The target was DhaS, the transcriptional activator of dihydroxyacetone kinase. Its binding site was largely helical and rich in aliphatic and aromatic side chains, with charged residues and short loops among them.

Target sequence: MAQTTKRALEASLKKLLLRKPLNKITINDITEDCGVNRMTFYYHFKDIYDLVDWILVEDATEALEGHQDFETWSDAFRDMLEKVQANRVLVLNVYRSISREQVEQYLYKMLDPLLRMFIERENIPVQEEDKQFIIDFYKYGFVGMVLEWIRRDMKTEPAIMAERLNTMMHGDLKRALLRFSTDGRASKIDE

The starting binder had 65 residues in two helices. The first, rich in phenylalanine and leucine, supplied most of the interface.

Starting binder sequence: MSRRSLLSFLLFLYHALFFFFFFFFRDSSGSSSEDDKELFREAIEIFRESSEEFREEFREEEREE

Modelled complex:
Amino acid sequence: MAQTTKRALEASLKKLLLRKPLNKITINDITEDCGVNRMTFYYHFKDIYDLVDWILVEDATEALEGHQDFETWSDAFRDMLEKVQANRVLVLNVYRSISREQVEQYLYKMLDPLLRMFIERENIPVQEEDKQFIIDFYKYGFVGMVLEWIRRDMKTEPAIMAERLNTMMHGDLKRALLRFSTDGRASKIDE
Amino acid sequence: MSRRSLLSFLLFLYHALFFFFFFFFRDSSGSSSEDDKELFREAIEIFRESSEEFREEFREEEREE
């Protein structure tokens, strides 16, 4: 019953997003569309953005568990960019109304701990300053590429963009960490 | 454009970038299905904490205005 209600709220939100941007959708719009009252919405979610977060996390969890064989990240990346394109009007209007620098700084702050987790997972001894340099390289590059793609009216097809990134960067994190490794002292022992 | 529109945009992009980084870095190292599940759960926790902290910080700034 609770899961059925959450899915009804999700379906109504997705339907409304075809007609107007997220910031113009009200809780009443959603509840009237799916035939529930406002108290039912608030029983499940604090606000519309809480519903958005739930949708994305639930979809990600189901995708990983239901498709444990995501064969390449390029397929997931392509699907993600296609979702961005499905909201093209909303995304472009917001992008043109904001400070790009402000968006970049917020995204960098939120991405730092995620990227650090991936680096620490490799368990390669690297000085902290070099780790941060690697984190900065990846976050600046990927955030910049996504924002530039949006700025250029999303002209590059998602499948092509995903394929290029996969071709260029497969295996690069581990190689970069090994090149910066403090275990590099072994290479100085010859002769 | 309202601060809510900025928040919506940031969270939408953060969700998109979360998927991108998770699958990119998962593919960069060989792993088992169980290792992928543990990595995903750890990444999800970081994502949720960042999103909630950001929302709370955003709401506090809104009240002060």

All structures and binding outcomes described here were computed, not measured.

## Variant 1: position 40

Once phenylalanine 40 was mutated to tryptophan, the design became a tighter binder in the prediction. On the binder's second helix, Phe40 had rested against target Leu64. Tryptophan kept that contact, reached Gln68, Phe70 and Trp73, and hydrogen-bonded to the Gln68 backbone. Its larger ring and NH donor probably suited this partly aromatic loop region. The mutation was carried forward.

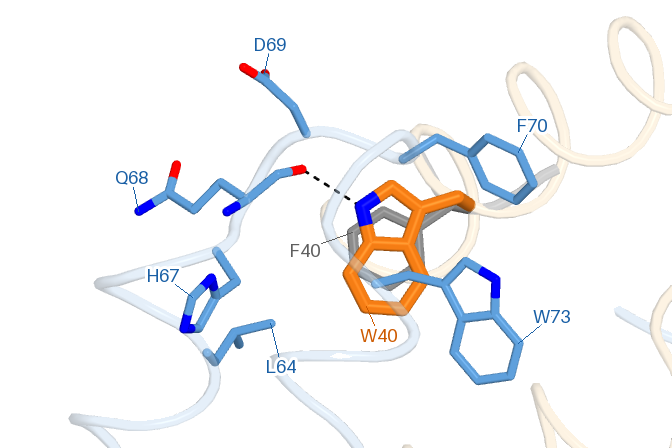
Phenylalanine 40 to tryptophan near target Leu64, Gln68, Phe70 and Trp73, with the old binder laid onto the new pose, the old side chain gray, the new one orange and target residues blue. In every panel, a dashed line is a polar contact in that particular model; the description keeps to bonds found in a majority of the models.

## Variant 2: position 40

Next to the best design so far, the tryptophan 40 to tyrosine variant was predicted to bind worse. Tyrosine met target His67 but gave up the tryptophan's contacts, including the backbone hydrogen bond. A single ring apparently could not cover the same surface, and Trp40 stayed.

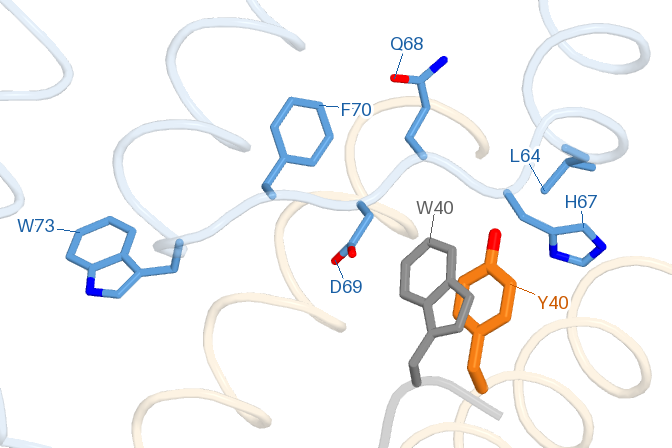
Tryptophan 40 to tyrosine, with target Leu64, His67, Gln68, Phe70 and Trp73.

## Variant 3: positions 8 and 36

When the binder took on serine 8 to arginine and aspartate 36 to methionine, its modelled engagement was severely impaired. Ser8, in the first helix, had hydrogen-bonded to target Asp53 and touched Leu56, whereas arginine only grazed Tyr49. Met36, in the second helix, kept the aspartate's contact with target Phe70 and added Trp73. Losing the short polar contact may have mattered, but neither mutation was tested alone. Both were dropped.

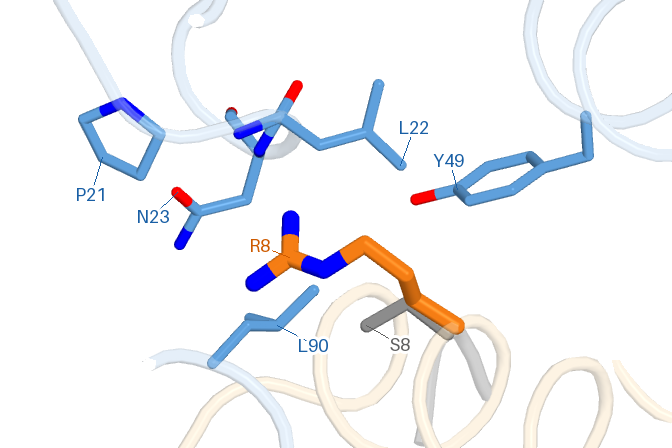
Serine 8 to arginine near target Leu22, Asn23 and Tyr49, with the old binder laid onto the new pose.

## Variant 4: position 14

With tyrosine 14 mutated to leucine, predicted binding suffered badly. In the first helix, Tyr14 had lain against target Met110 and Leu111 and hydrogen-bonded to the Met110 backbone. Leucine touched both residues and also Leu107, but could not form that bond. Extra nonpolar contact seemed a poor substitute for the ring and its hydroxyl, and tyrosine was retained.

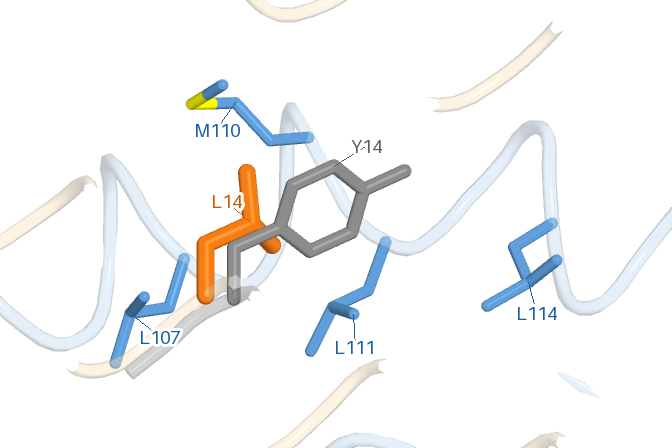
Tyrosine 14 to leucine, with target Leu107, Met110, Leu111 and Leu114.

## Variant 5: positions 14 and 37

The computed effect of tyrosine 14 to phenylalanine with lysine 37 to methionine was a large reduction in binding. Phe14 touched only target Met110, without a hydrogen bond. On the second helix, Met37 traded the lysine's Phe70 contact and Glu71 salt bridge for the target's Leu64 and Glu65. The binder's pose also shifted, so the loss could not be assigned to either mutation. Neither was kept.

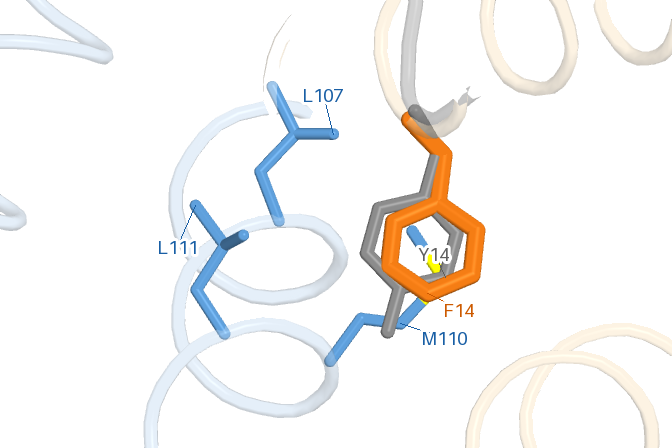
Tyrosine 14 to phenylalanine near target Leu107, Met110 and Leu111, with the old binder laid onto the new pose.

## Variant 6: positions 14 and 36

Once tyrosine 14 to phenylalanine and aspartate 36 to alanine were introduced, the design became a weaker binder in the model. Phe14 still met target Met110 and Leu111 but lacked the hydrogen bond. Ala36 lost the aspartate's contact with target Phe70 and found no stable replacement. Either loss could have contributed, and the pair was discarded.

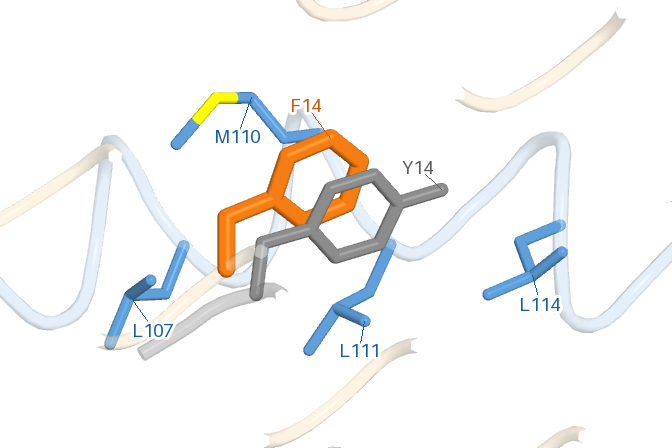
Tyrosine 14 to phenylalanine, with target Leu107, Met110, Leu111 and Leu114.

## Variant 7: position 50

Compared with the best design so far, the serine 50 to glutamine variant was predicted to bind better. From the second helix, serine had scarcely reached target Pro113, while glutamine settled against it. The longer side chain plausibly closed a gap, and glutamine also favors helices more than serine does. Gln50 was carried forward alongside Trp40.

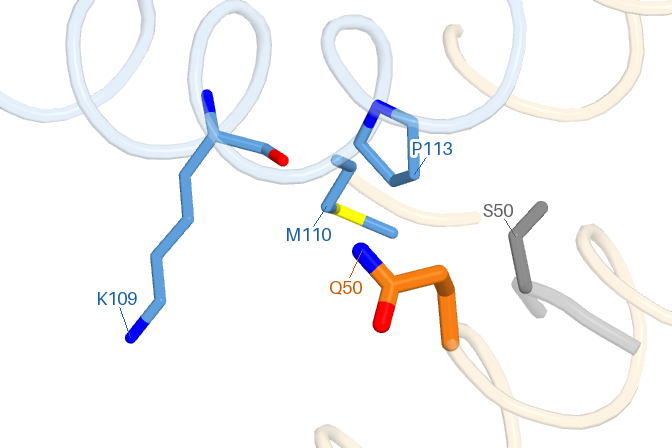
Serine 50 to glutamine, with target Lys109, Met110 and Pro113.

## Variant 8: position 27

When the binder took on aspartate 27 to glutamate, its expected engagement was essentially preserved. Late in the first helix, both residues touched target Thr72 and Trp73 and hydrogen-bonded to the Trp73 backbone. The carboxylate apparently served at either length, and Asp27 remained.

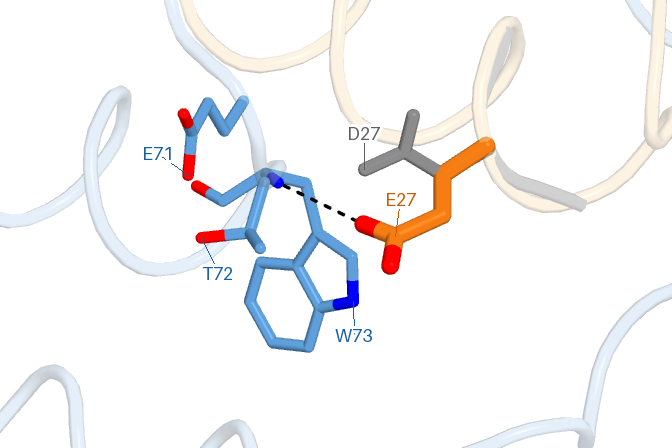
Aspartate 27 to glutamate, with target Glu71, Thr72 and Trp73.

## Variant 9: position 14

With tyrosine 14 to phenylalanine as the only mutation, modelled binding suffered. The ring still lay against target Met110 and Leu111, but the hydrogen bond to the Met110 backbone was gone. Every replacement at this position had lost that bond, and this variant, which removed only the hydroxyl, gave the clearest evidence of its value. Tyr14 stayed.

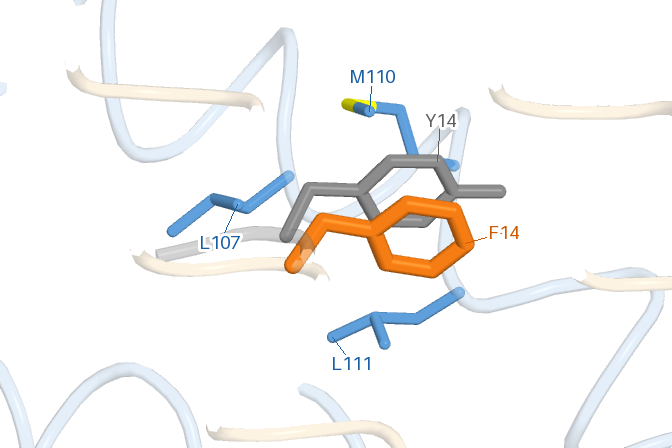
Tyrosine 14 to phenylalanine, with target Leu107, Met110 and Leu111.

## Variant 10: position 19

The predicted effect of phenylalanine 19 to isoleucine, judged against the best design so far, was roughly neutral. Both side chains reached from the first helix to target Leu64, suggesting that this contact did not need an aromatic ring. Phe19 was left in place.

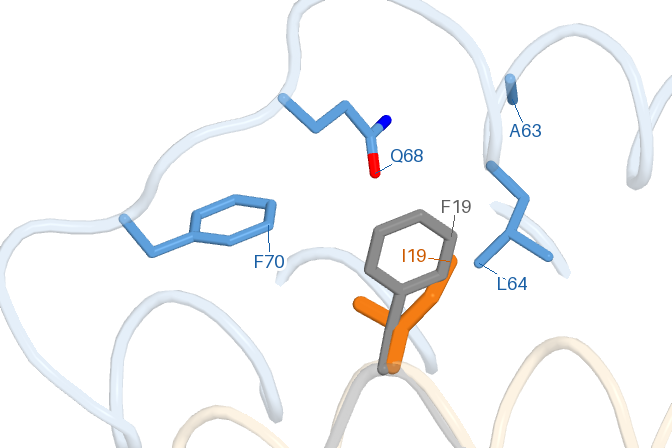
Phenylalanine 19 to isoleucine, with target Ala63, Leu64, Gln68 and Phe70.

## Variant 11: positions 2 and 23

Once serine 2 to asparagine and phenylalanine 23 to histidine were introduced, the design became a weaker predicted binder. In the binder's N-terminal loop, Asn2 only brushed target Tyr49, against which serine had rested. In the first helix, Phe23 had contacted target Asp69, Phe70, Trp73 and Ala76, whereas histidine met only Phe77. This variant could not separate the two effects, and neither mutation was kept.

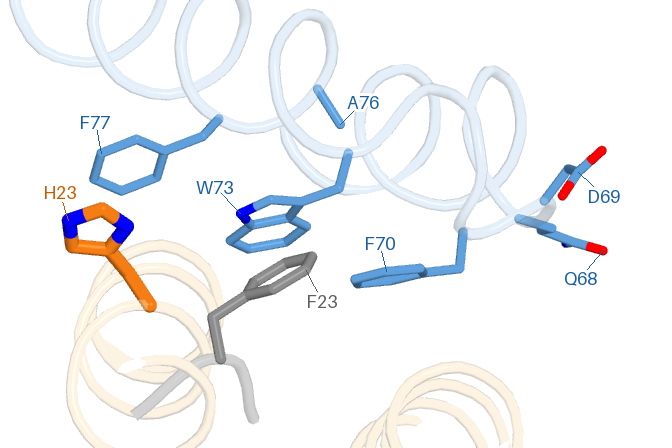
Phenylalanine 23 to histidine, with target Asp69, Phe70, Trp73, Ala76 and Phe77.

## Variant 12: position 23

Next to the best design so far, the variant with only phenylalanine 23 to histidine bound worse in the prediction. Histidine touched target Trp73 and Phe77 but lost Asp69, Phe70 and Ala76. This mutation was thus unfavorable by itself, probably because the smaller, more polar ring fitted the aromatic surroundings poorly. Phe23 was retained.

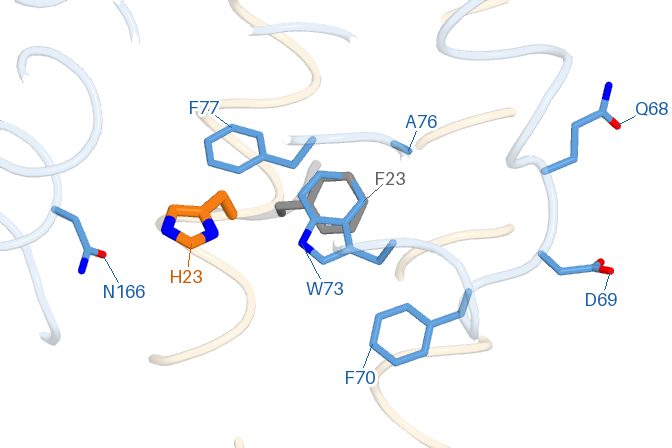
Phenylalanine 23 to histidine, with target Phe70, Trp73, Ala76, Phe77 and Asn166.

## Variant 13: position 12

When the binder took on phenylalanine 12 to tyrosine, its computed engagement was strongly impaired. This first-helix residue kept its contacts with target Leu56, Val84 and Val91 and even gained a hydrogen bond to Asn87, so the local contacts did not explain the result. Placing a hydroxyl in a mostly nonpolar pocket may have been costly. Phe12 stayed.

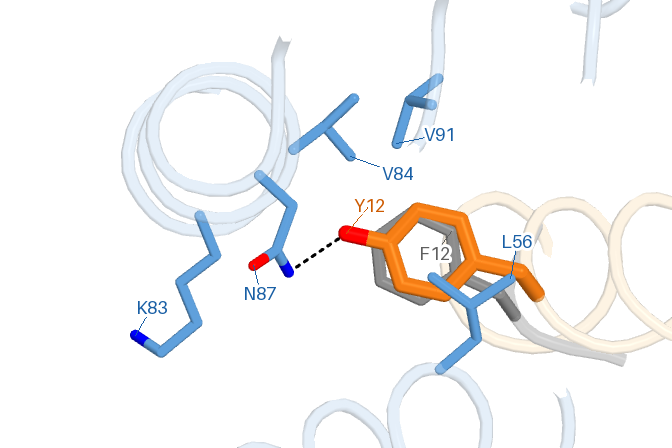
Phenylalanine 12 to tyrosine, with target Leu56, Val84, Asn87 and Val91.

## Variant 14: position 10

With leucine 10 mutated to phenylalanine, predicted binding suffered greatly. In the first helix, Leu10 had sat against target Val103, Tyr106 and Leu107. Phenylalanine exchanged Val103 for Met110, a modest change that did not account for so large a loss. The rigid ring may have been too bulky here, and leucine was kept.

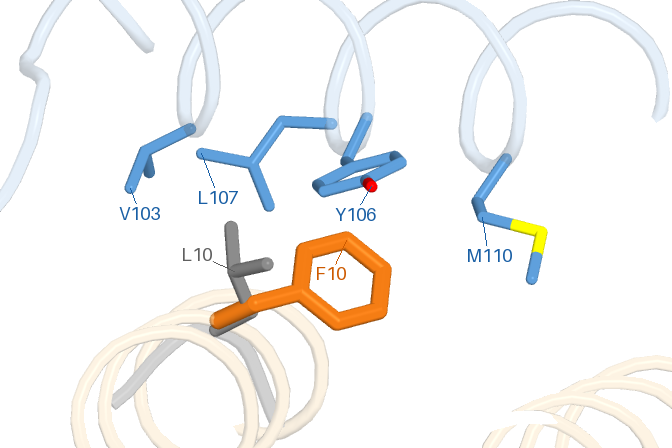
Leucine 10 to phenylalanine, with target Val103, Tyr106, Leu107 and Met110.

## Variant 15: positions 5 and 54

The modelled effect of serine 5 to leucine with phenylalanine 54 to leucine was an improvement in binding. Early in the first helix, Ser5 had touched only target Tyr49, while leucine also reached Leu22 and Val94. On the second helix, Leu54 kept the phenylalanine's contacts with target Tyr106 and Met110. Added hydrophobic contact at position 5 was a plausible contributor, but neither mutation was isolated. Both were carried forward.

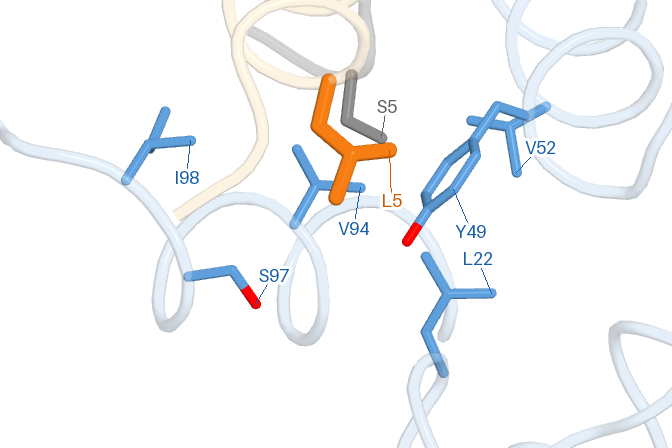
Serine 5 to leucine, with target Leu22, Tyr49, Val52 and Val94.

## The resulting design

The best design overall combined phenylalanine 40 to tryptophan, serine 50 to glutamine, serine 5 to leucine and phenylalanine 54 to leucine. It was predicted to bind far better than the starting design, with a confidently modelled interface.

Final binder sequence: MSRRLLLSFLLFLYHALFFFFFFFFRDSSGSSSEDDKELWREAIEIFREQSEELREEFREEEREE

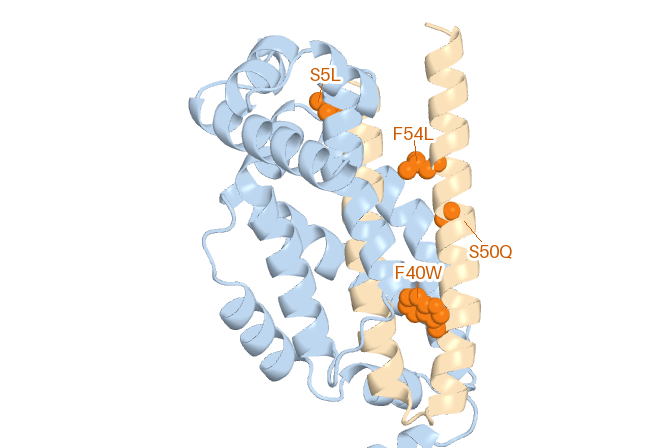
The final complex, with the target pale blue, the binder pale orange and the side chains that differ from the start as orange spheres.

## What the target wants from a binder

The predictions favored a long hydrophobic helix secured by well-placed polar groups. Binder Leu10 suited the target's Val103, Tyr106 and Leu107, Phe12 suited the pocket of Leu56, Val84 and Val91, and Phe23 suited the surface around Phe70 and Trp73. Position 14 favored tyrosine, whose hydroxyl could reach the target's Met110 backbone. Binder Phe9, Phe20, Phe21, Phe24 and Phe25 also carried the interface, although they were never varied.

On the second helix, the predictions favored tryptophan at position 40 and glutamine at 50, beside target Pro113. Trp40 touched only target Leu64 in the final model, so its earlier loop contacts remained an uncertain explanation. Leucines at binder positions 5 and 54 were supported only as a pair, while position 19 tolerated isoleucine and position 27 glutamate.

The predictions disfavored phenylalanine at binder position 10, tyrosine at 12 or 40, histidine at 23 and loss of the hydroxyl at 14. They also argued for caution in replacing Ser8, Asp36 or Lys37, although these were changed only in combinations. Even a new hydrogen bond could accompany weaker predicted binding, so each side chain's size and polarity had to suit its own patch of the target.